# Side-chain swaps in a minibinder against a PHP-associated protein

The starting design is a minibinder of 70 residues that lays two helices against a PHP-associated protein from Candidatus Micrarchaeota, or possibly one domain of it.

Target: MKIDFHIHTKYSPDSLTQPRDLAAKAKKLGIIPTVTDHNSIEAHNEMRSLGADFIPGEEISTDKGDLVALHINERIPKRIPFLEAIDNIHEQGGIAYLPHMYDHARSGAHVSDDEAKKVDVIEVFNARCLNPNFNHLAESFASRNKMLKAVGSDSHFLFEFGYNYNEFPDFDFNDPKALLKALKKVKFVTKKGPIYARGTTRFIYMGKKLLKII

Starting design: SIIDKALEIAKKAKAKAQEAYEIADDKSLEAAEKDHPNYEETRDITGMPDILASILQLLIEALEKLRKKQ

The first helix supplies salt bridges, from Asp25 and Asp26 to the target's Lys25 and Lys28, and rests Tyr21 on the target's Leu158 and Phe159. The second runs past the target's Tyr163, sets Ile51 among the rings of Phe157, Phe159 and Tyr196, and brings Leu58 against the target helix bearing Gly207 and Leu211.

All structures and binding outcomes here are in silico predictions, not measurements. Each mutant is built on, and compared with, the working design, the best so far.

## Tyr39→Arg

With Tyr39→Arg, computed binding holds level. The tyrosine lies against the target's Lys191, whereas the arginine, itself positive, only grazes it, and the salt bridge from binder Asp35 to that lysine disappears. Neither contact seems essential, and the starting design stays.

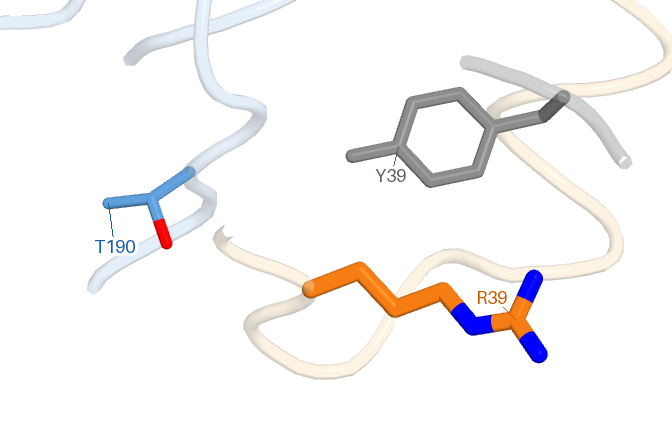
Tyr39→Arg near target Thr190, with the old binder laid onto the new pose; in close-ups the old side chain is gray, the new one orange and the target blue. Throughout, dashed lines are the polar contacts of just the one model drawn; only those that persist from model to model count as bonds in the text.

## Asp35→Gln and Ile51→His

Asp35→Gln with Ile51→His makes no real difference to computed binding. The neutral glutamine gives up the salt bridge to target Lys191. Histidine keeps the isoleucine's contacts with target Phe157, Phe159 and Thr200 but loses Tyr196, so this aromatic patch appears to tolerate a more polar ring. Neither swap is kept.

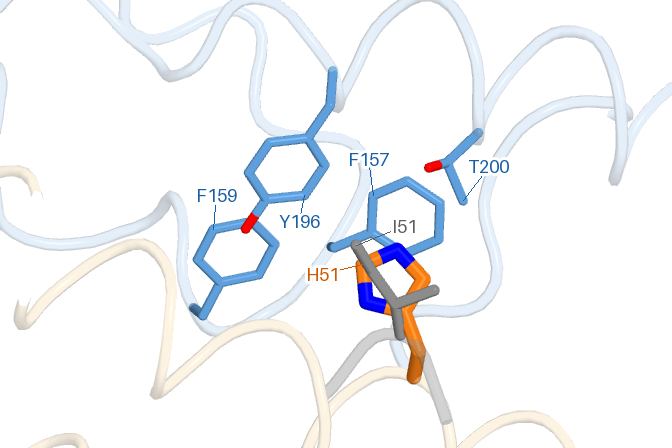
Ile51→His among target Phe157, Phe159, Tyr196 and Thr200.

## Ala32→Asn and Arg43→Tyr

Computed binding goes up when Ala32→Asn is combined with Arg43→Tyr. Asn32 sits on the target's Tyr163, as the alanine does. Arg43 touches that same ring and hydrogen-bonds to the backbone of target Lys192; the tyrosine trades this bond for a broader seat on Phe159, Tyr163, Lys191 and Pro194. Farther along, binder Leu58, Glu61 and Lys65 gain contacts with target Ile204, Leu211 and Ile214, respectively.

A flat ring plausibly suits these aromatic and proline surfaces, though the credit belongs to the pair. Both swaps enter the working design.

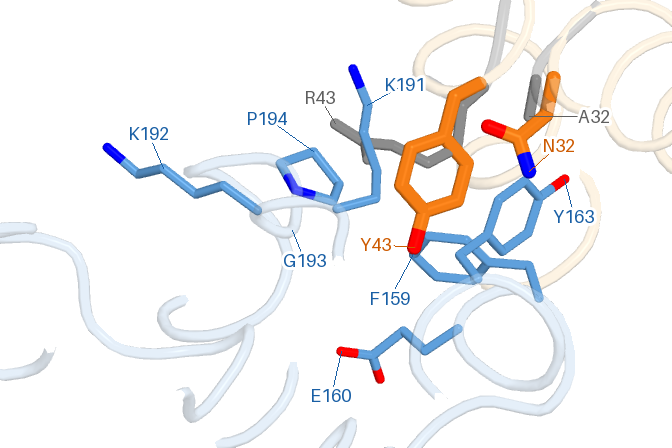
Arg43→Tyr and Ala32→Asn, with target Phe159, Tyr163, Lys191 and Pro194 among the residues drawn.

## Tyr39→Leu

Tyr39→Leu leaves computed binding about where it is. In the working design the tyrosine reaches both Tyr163 and Lys191 of the target, while the shorter leucine reaches only the lysine. Binder Ser54 and Lys69 pick up contacts elsewhere, which may offset the loss. Tyr39 stays.

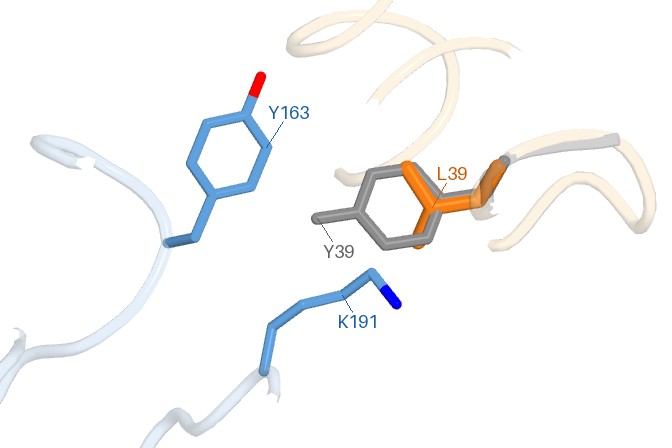
Tyr39→Leu beside target Tyr163 and Lys191.

## Thr46→Trp

For Thr46→Trp, computed binding goes down. The threonine only brushes the target's Phe159, and the tryptophan finds no lasting partner at all. So small a change in contacts does not explain the drop, although the large indole may be awkward to accommodate here. The swap is dropped.

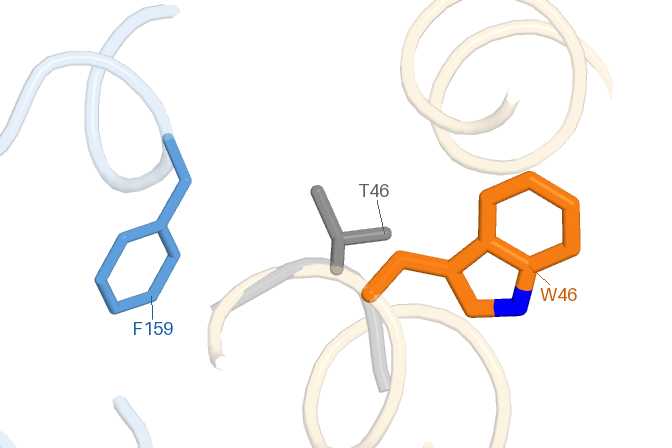
Thr46→Trp near target Phe159.

## Ile51→Val

Trimming the side chain with Ile51→Val has no clear effect on computed binding. Valine, one carbon smaller, lets go of the target's Phe159 but still meets Phe157, Tyr196 and Thr200. As with histidine, partial coverage of this patch seems enough. The working design keeps isoleucine.

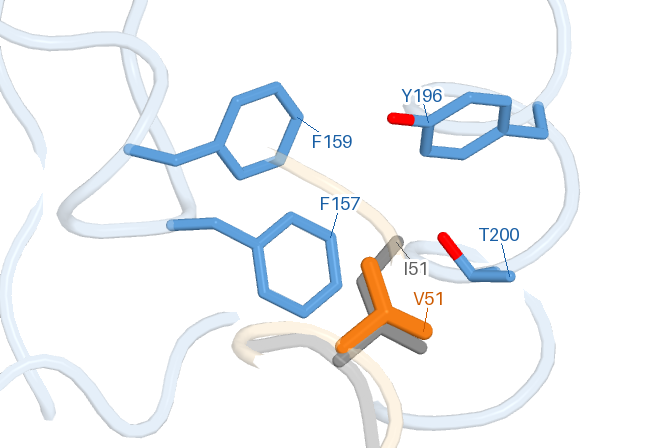
Ile51→Val against target Phe157, Phe159, Tyr196 and Thr200.

## Asp44→Glu and Lys69→Arg

Computed binding is steady under Asp44→Glu and Lys69→Arg, both of which preserve charge. Residue 44 shifts its packing from target Tyr196 to Pro194, while its backbone hydrogen bond to Tyr196 survives. Arg69 rests on the target's Ile214 and bonds to its backbone, where the lysine hardly reaches. These additions at the edge seem to count for little, and neither swap is carried forward.

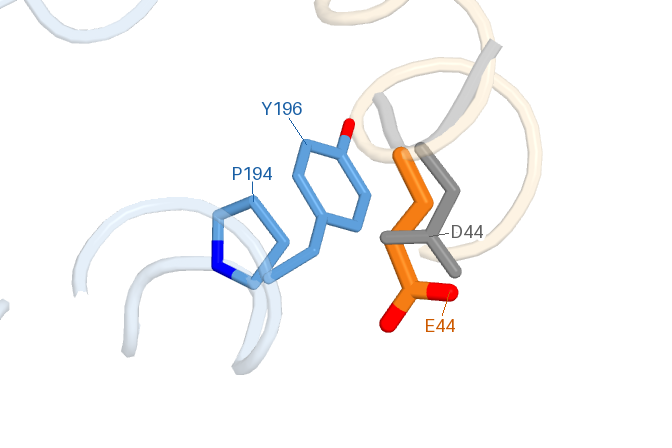
Asp44→Glu beside target Pro194 and Tyr196.

## Asp50→Glu

The mutant Asp50→Glu is on a par with the working design in computed binding. Either acid hydrogen-bonds to the target backbone at Leu158 and Phe159, as suits a carboxylate facing loop amides. The longer glutamate adds packing on target Phe157 and Leu158, but binder Ile51 and Ser54 each lose an aromatic neighbour, so the exchange may simply even out. Asp50 remains.

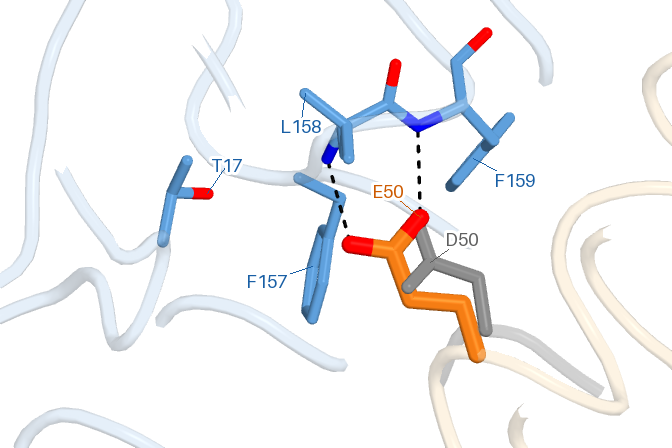
Asp50→Glu with target Thr17, Phe157, Leu158 and Phe159.

## Tyr43→His

After Tyr43→His, computed binding is essentially unchanged. The smaller ring still lies on target Tyr163 and Pro194, loses Lys191, and replaces packing on Phe159 with a hydrogen bond to its backbone. This fits the idea that a flat ring suits the site, with some freedom as to which. Tyr43 is retained.

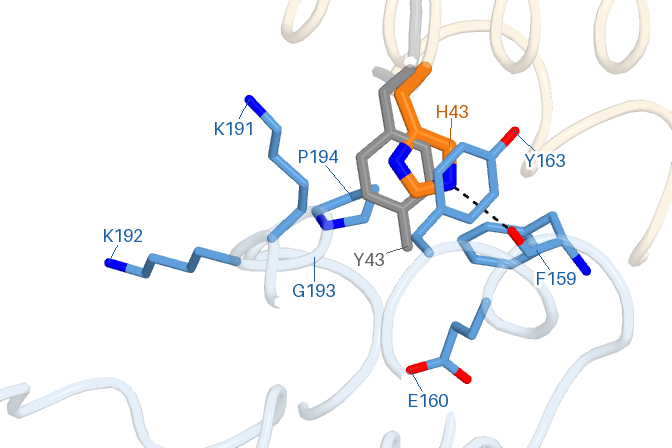
Tyr43→His, with target Phe159, Tyr163, Lys191 and Pro194 among the residues drawn.

## Tyr21→Phe and Ser54→Asn

Tyr21→Phe together with Ser54→Asn sends computed binding up. Without the hydroxyl, residue 21 loses its hydrogen bond to the target's Lys25, but the ring stays on Leu158 and Phe159. Asn54 reaches target Leu16 as well as Phe157, the serine's only partner in the working design.

A fully nonpolar ring may suit the first site, and a slightly longer side chain may fill the second better, but the two effects cannot be separated. Both swaps are carried forward.

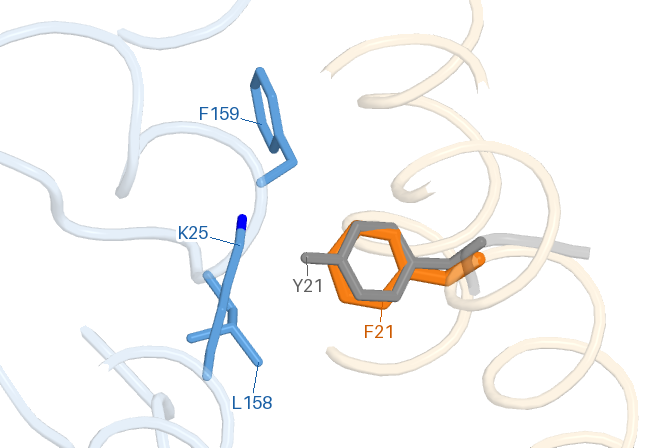
Tyr21→Phe with target Lys25, Leu158 and Phe159.

## Tyr39→Phe

With Tyr39→Phe alone, computed binding goes up. The tyrosine at this stage touches only the target's Lys191, while phenylalanine lies on both Lys191 and Tyr163. Since arginine and leucine brought no gain in earlier backgrounds, the site may prefer a side chain that is both aromatic and nonpolar. Contacts are only part of the explanation, as tyrosine also reaches Tyr163 in an earlier model. Phe39 joins the working design.

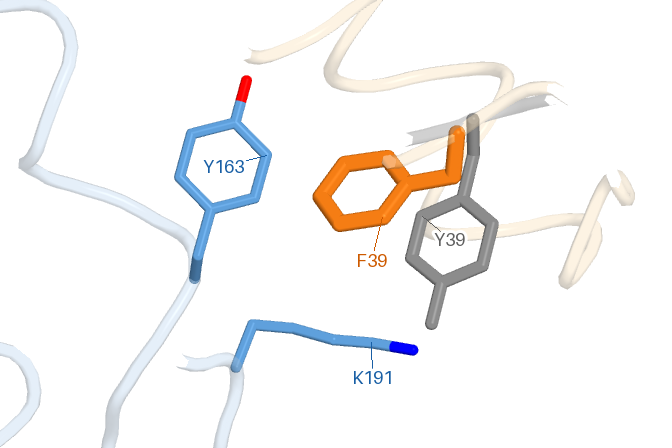
Tyr39→Phe beside target Tyr163 and Lys191.

## Asn32→Ile and Asn54→Thr

Pairing Asn32→Ile with Asn54→Thr brings computed binding down. Asn32 now touches target Tyr163 and Lys191, and isoleucine keeps only the former. Thr54 holds on to target Leu16 and Phe157 and even adds Ile204, while binder Glu40 gains a salt bridge to Lys191, so the contacts offer no clear cause. Both new residues branch at the β-carbon, which might fit poorly in these helical positions. The asparagines stay.

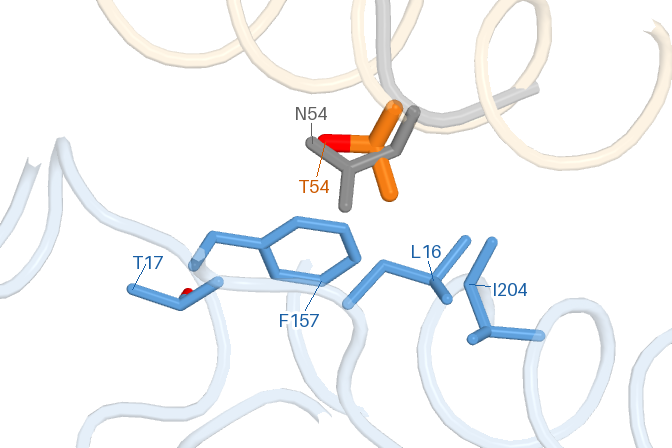
Asn54→Thr among target Leu16, Thr17, Phe157 and Ile204.

## Leu29→Phe and Tyr43→Ile

Computed binding goes down with Leu29→Phe and Tyr43→Ile. The binder's Leu29 sits on the target's own Leu29 and Tyr163, and phenylalanine extends this to Lys25 and Gly162. Ile43 keeps target Phe159 and Tyr163 and makes a backbone hydrogen bond to Tyr196, but leaves Pro194, which both tyrosine and histidine cover. Losing the ring at 43 could be the cost, as could crowding at 29. Neither swap is adopted.

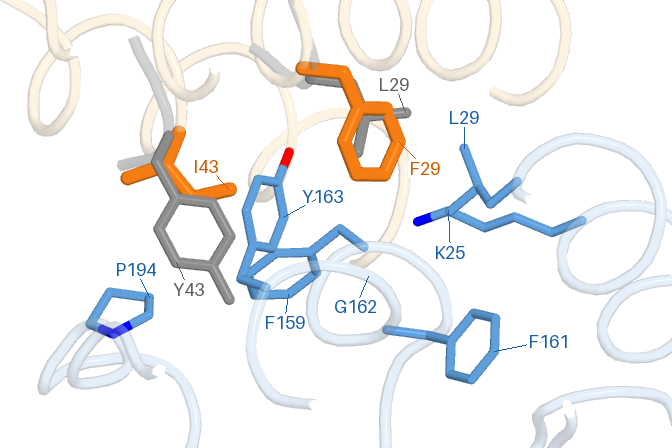
Tyr43→Ile and Leu29→Phe, with target Lys25, Leu29, Phe159, Tyr163 and Pro194 among the residues drawn.

## Ile55→Val and Glu61→Gln

Ile55→Val and Glu61→Gln produce no appreciable shift in computed binding. Residue 55 still meets the target's Phe203, and residue 61 still leans on its Leu211. The glutamate's charge is probably incidental to a contact with leucine. The working design is left as it is.

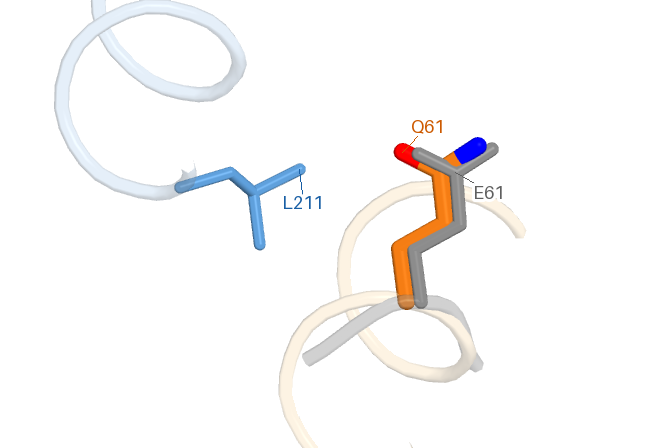
Glu61→Gln next to target Leu211.

## Asp44→Trp and Leu58→Asn

In the mutant carrying Asp44→Trp and Leu58→Asn, computed binding goes down. Trp44 keeps the backbone bond to target Tyr196 and spreads over Pro194, Ile195 and Tyr196. Leu58, however, nestles among target Leu16, Ile204, Gly207 and Lys208, and asparagine scarcely reaches any of them. Putting a polar amide in this largely greasy hollow is the likelier cause, though the tryptophan may contribute. Both swaps are set aside.

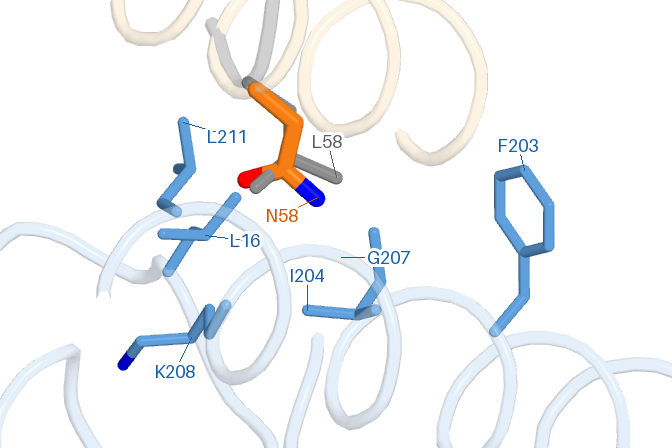
Leu58→Asn facing target Leu16, Phe203, Ile204, Gly207, Lys208 and Leu211.

## Asp25→Gln

Computed binding barely moves with Asp25→Gln. The salt bridge to the target's Lys25 becomes a neutral hydrogen bond, and the glutamine also bonds to the backbone of target Phe161. Binder Glu22 meanwhile pairs with target Lys25 and Lys28, perhaps making up for the missing charge. Asp25 stays.

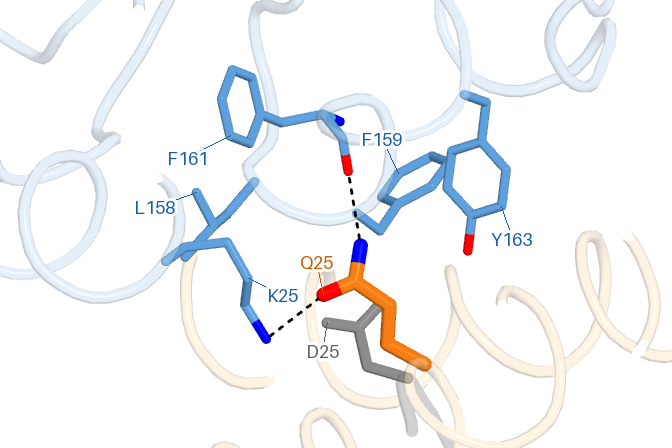
Asp25→Gln with target Lys25, Leu158, Phe159, Phe161 and Tyr163.

## Tyr43→Pro and Asp50→Lys

When Tyr43→Pro accompanies Asp50→Lys, computed binding goes down. Proline, which tends to disrupt helices, keeps none of the tyrosine's contacts with target Phe159, Tyr163 and Pro194, and binder Phe39 slips off Tyr163 too. Lys50 still touches Phe159, but its amine cannot accept hydrogen bonds as the aspartate can, and the links to the target backbone vanish. Either swap could account for the loss, and neither is kept.

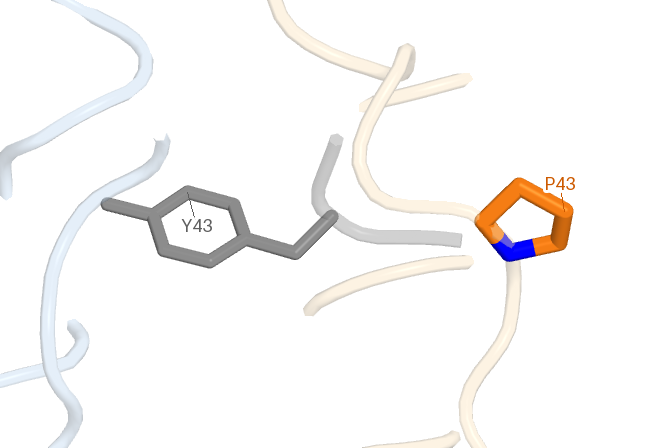
Tyr43→Pro, with the old binder laid onto the new pose and no target residue close enough to draw.

## The resulting design

The best design carries Tyr21→Phe, Ala32→Asn, Tyr39→Phe, Arg43→Tyr and Ser54→Asn. Its computed binding is far above that of the start, and its interface is predicted with confidence.

Final design: SIIDKALEIAKKAKAKAQEAFEIADDKSLEANEKDHPNFEETYDITGMPDILANILQLLIEALEKLRKKQ

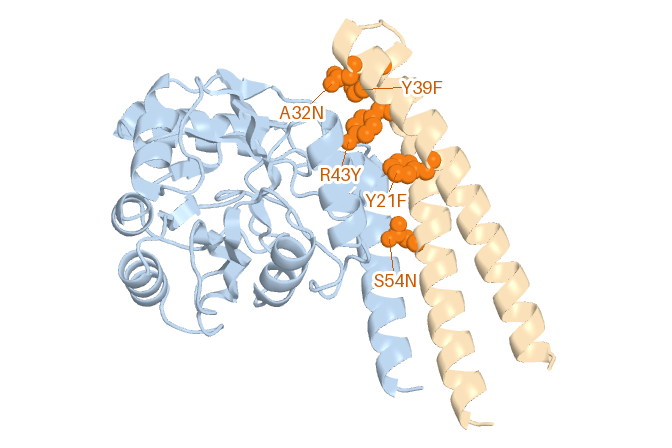
The whole final complex, with the target pale blue, the binder pale orange and the side chains that differ from the start as orange spheres.

## What this target wants

The predictions favor rings around the target's Phe159 and Tyr163. Phenylalanine at binder position 39, lying on Tyr163 and Lys191, is the one gain traced to a single swap. Position 43 does well with tyrosine or histidine reaching Pro194. Phe21 and the asparagines at 32 and 54 belong to the favored set, though each arrived with a partner.

Along the second helix, the models favor an acid at 50, either aspartate or glutamate, to bond to the target backbone at Leu158 and Phe159. Nonpolar Ile51 and Ile55 cover the target's aromatic side chains, with valine tolerated at both and histidine at 51, and Leu58 fills the hollow by Leu16 and Gly207. Individual charges at 25, 35 and 61 appear dispensable.

The predictions argue against tryptophan at 46. With less certainty, because the swaps came in pairs, they also argue against isoleucine or proline at 43, lysine at 50, asparagine at 58, and β-branched residues at 32 and 54 together. Phe29 and Trp44 add contacts yet appear only in mutants with lower computed binding, so touching more of the target is not, by itself, a reason to keep a swap.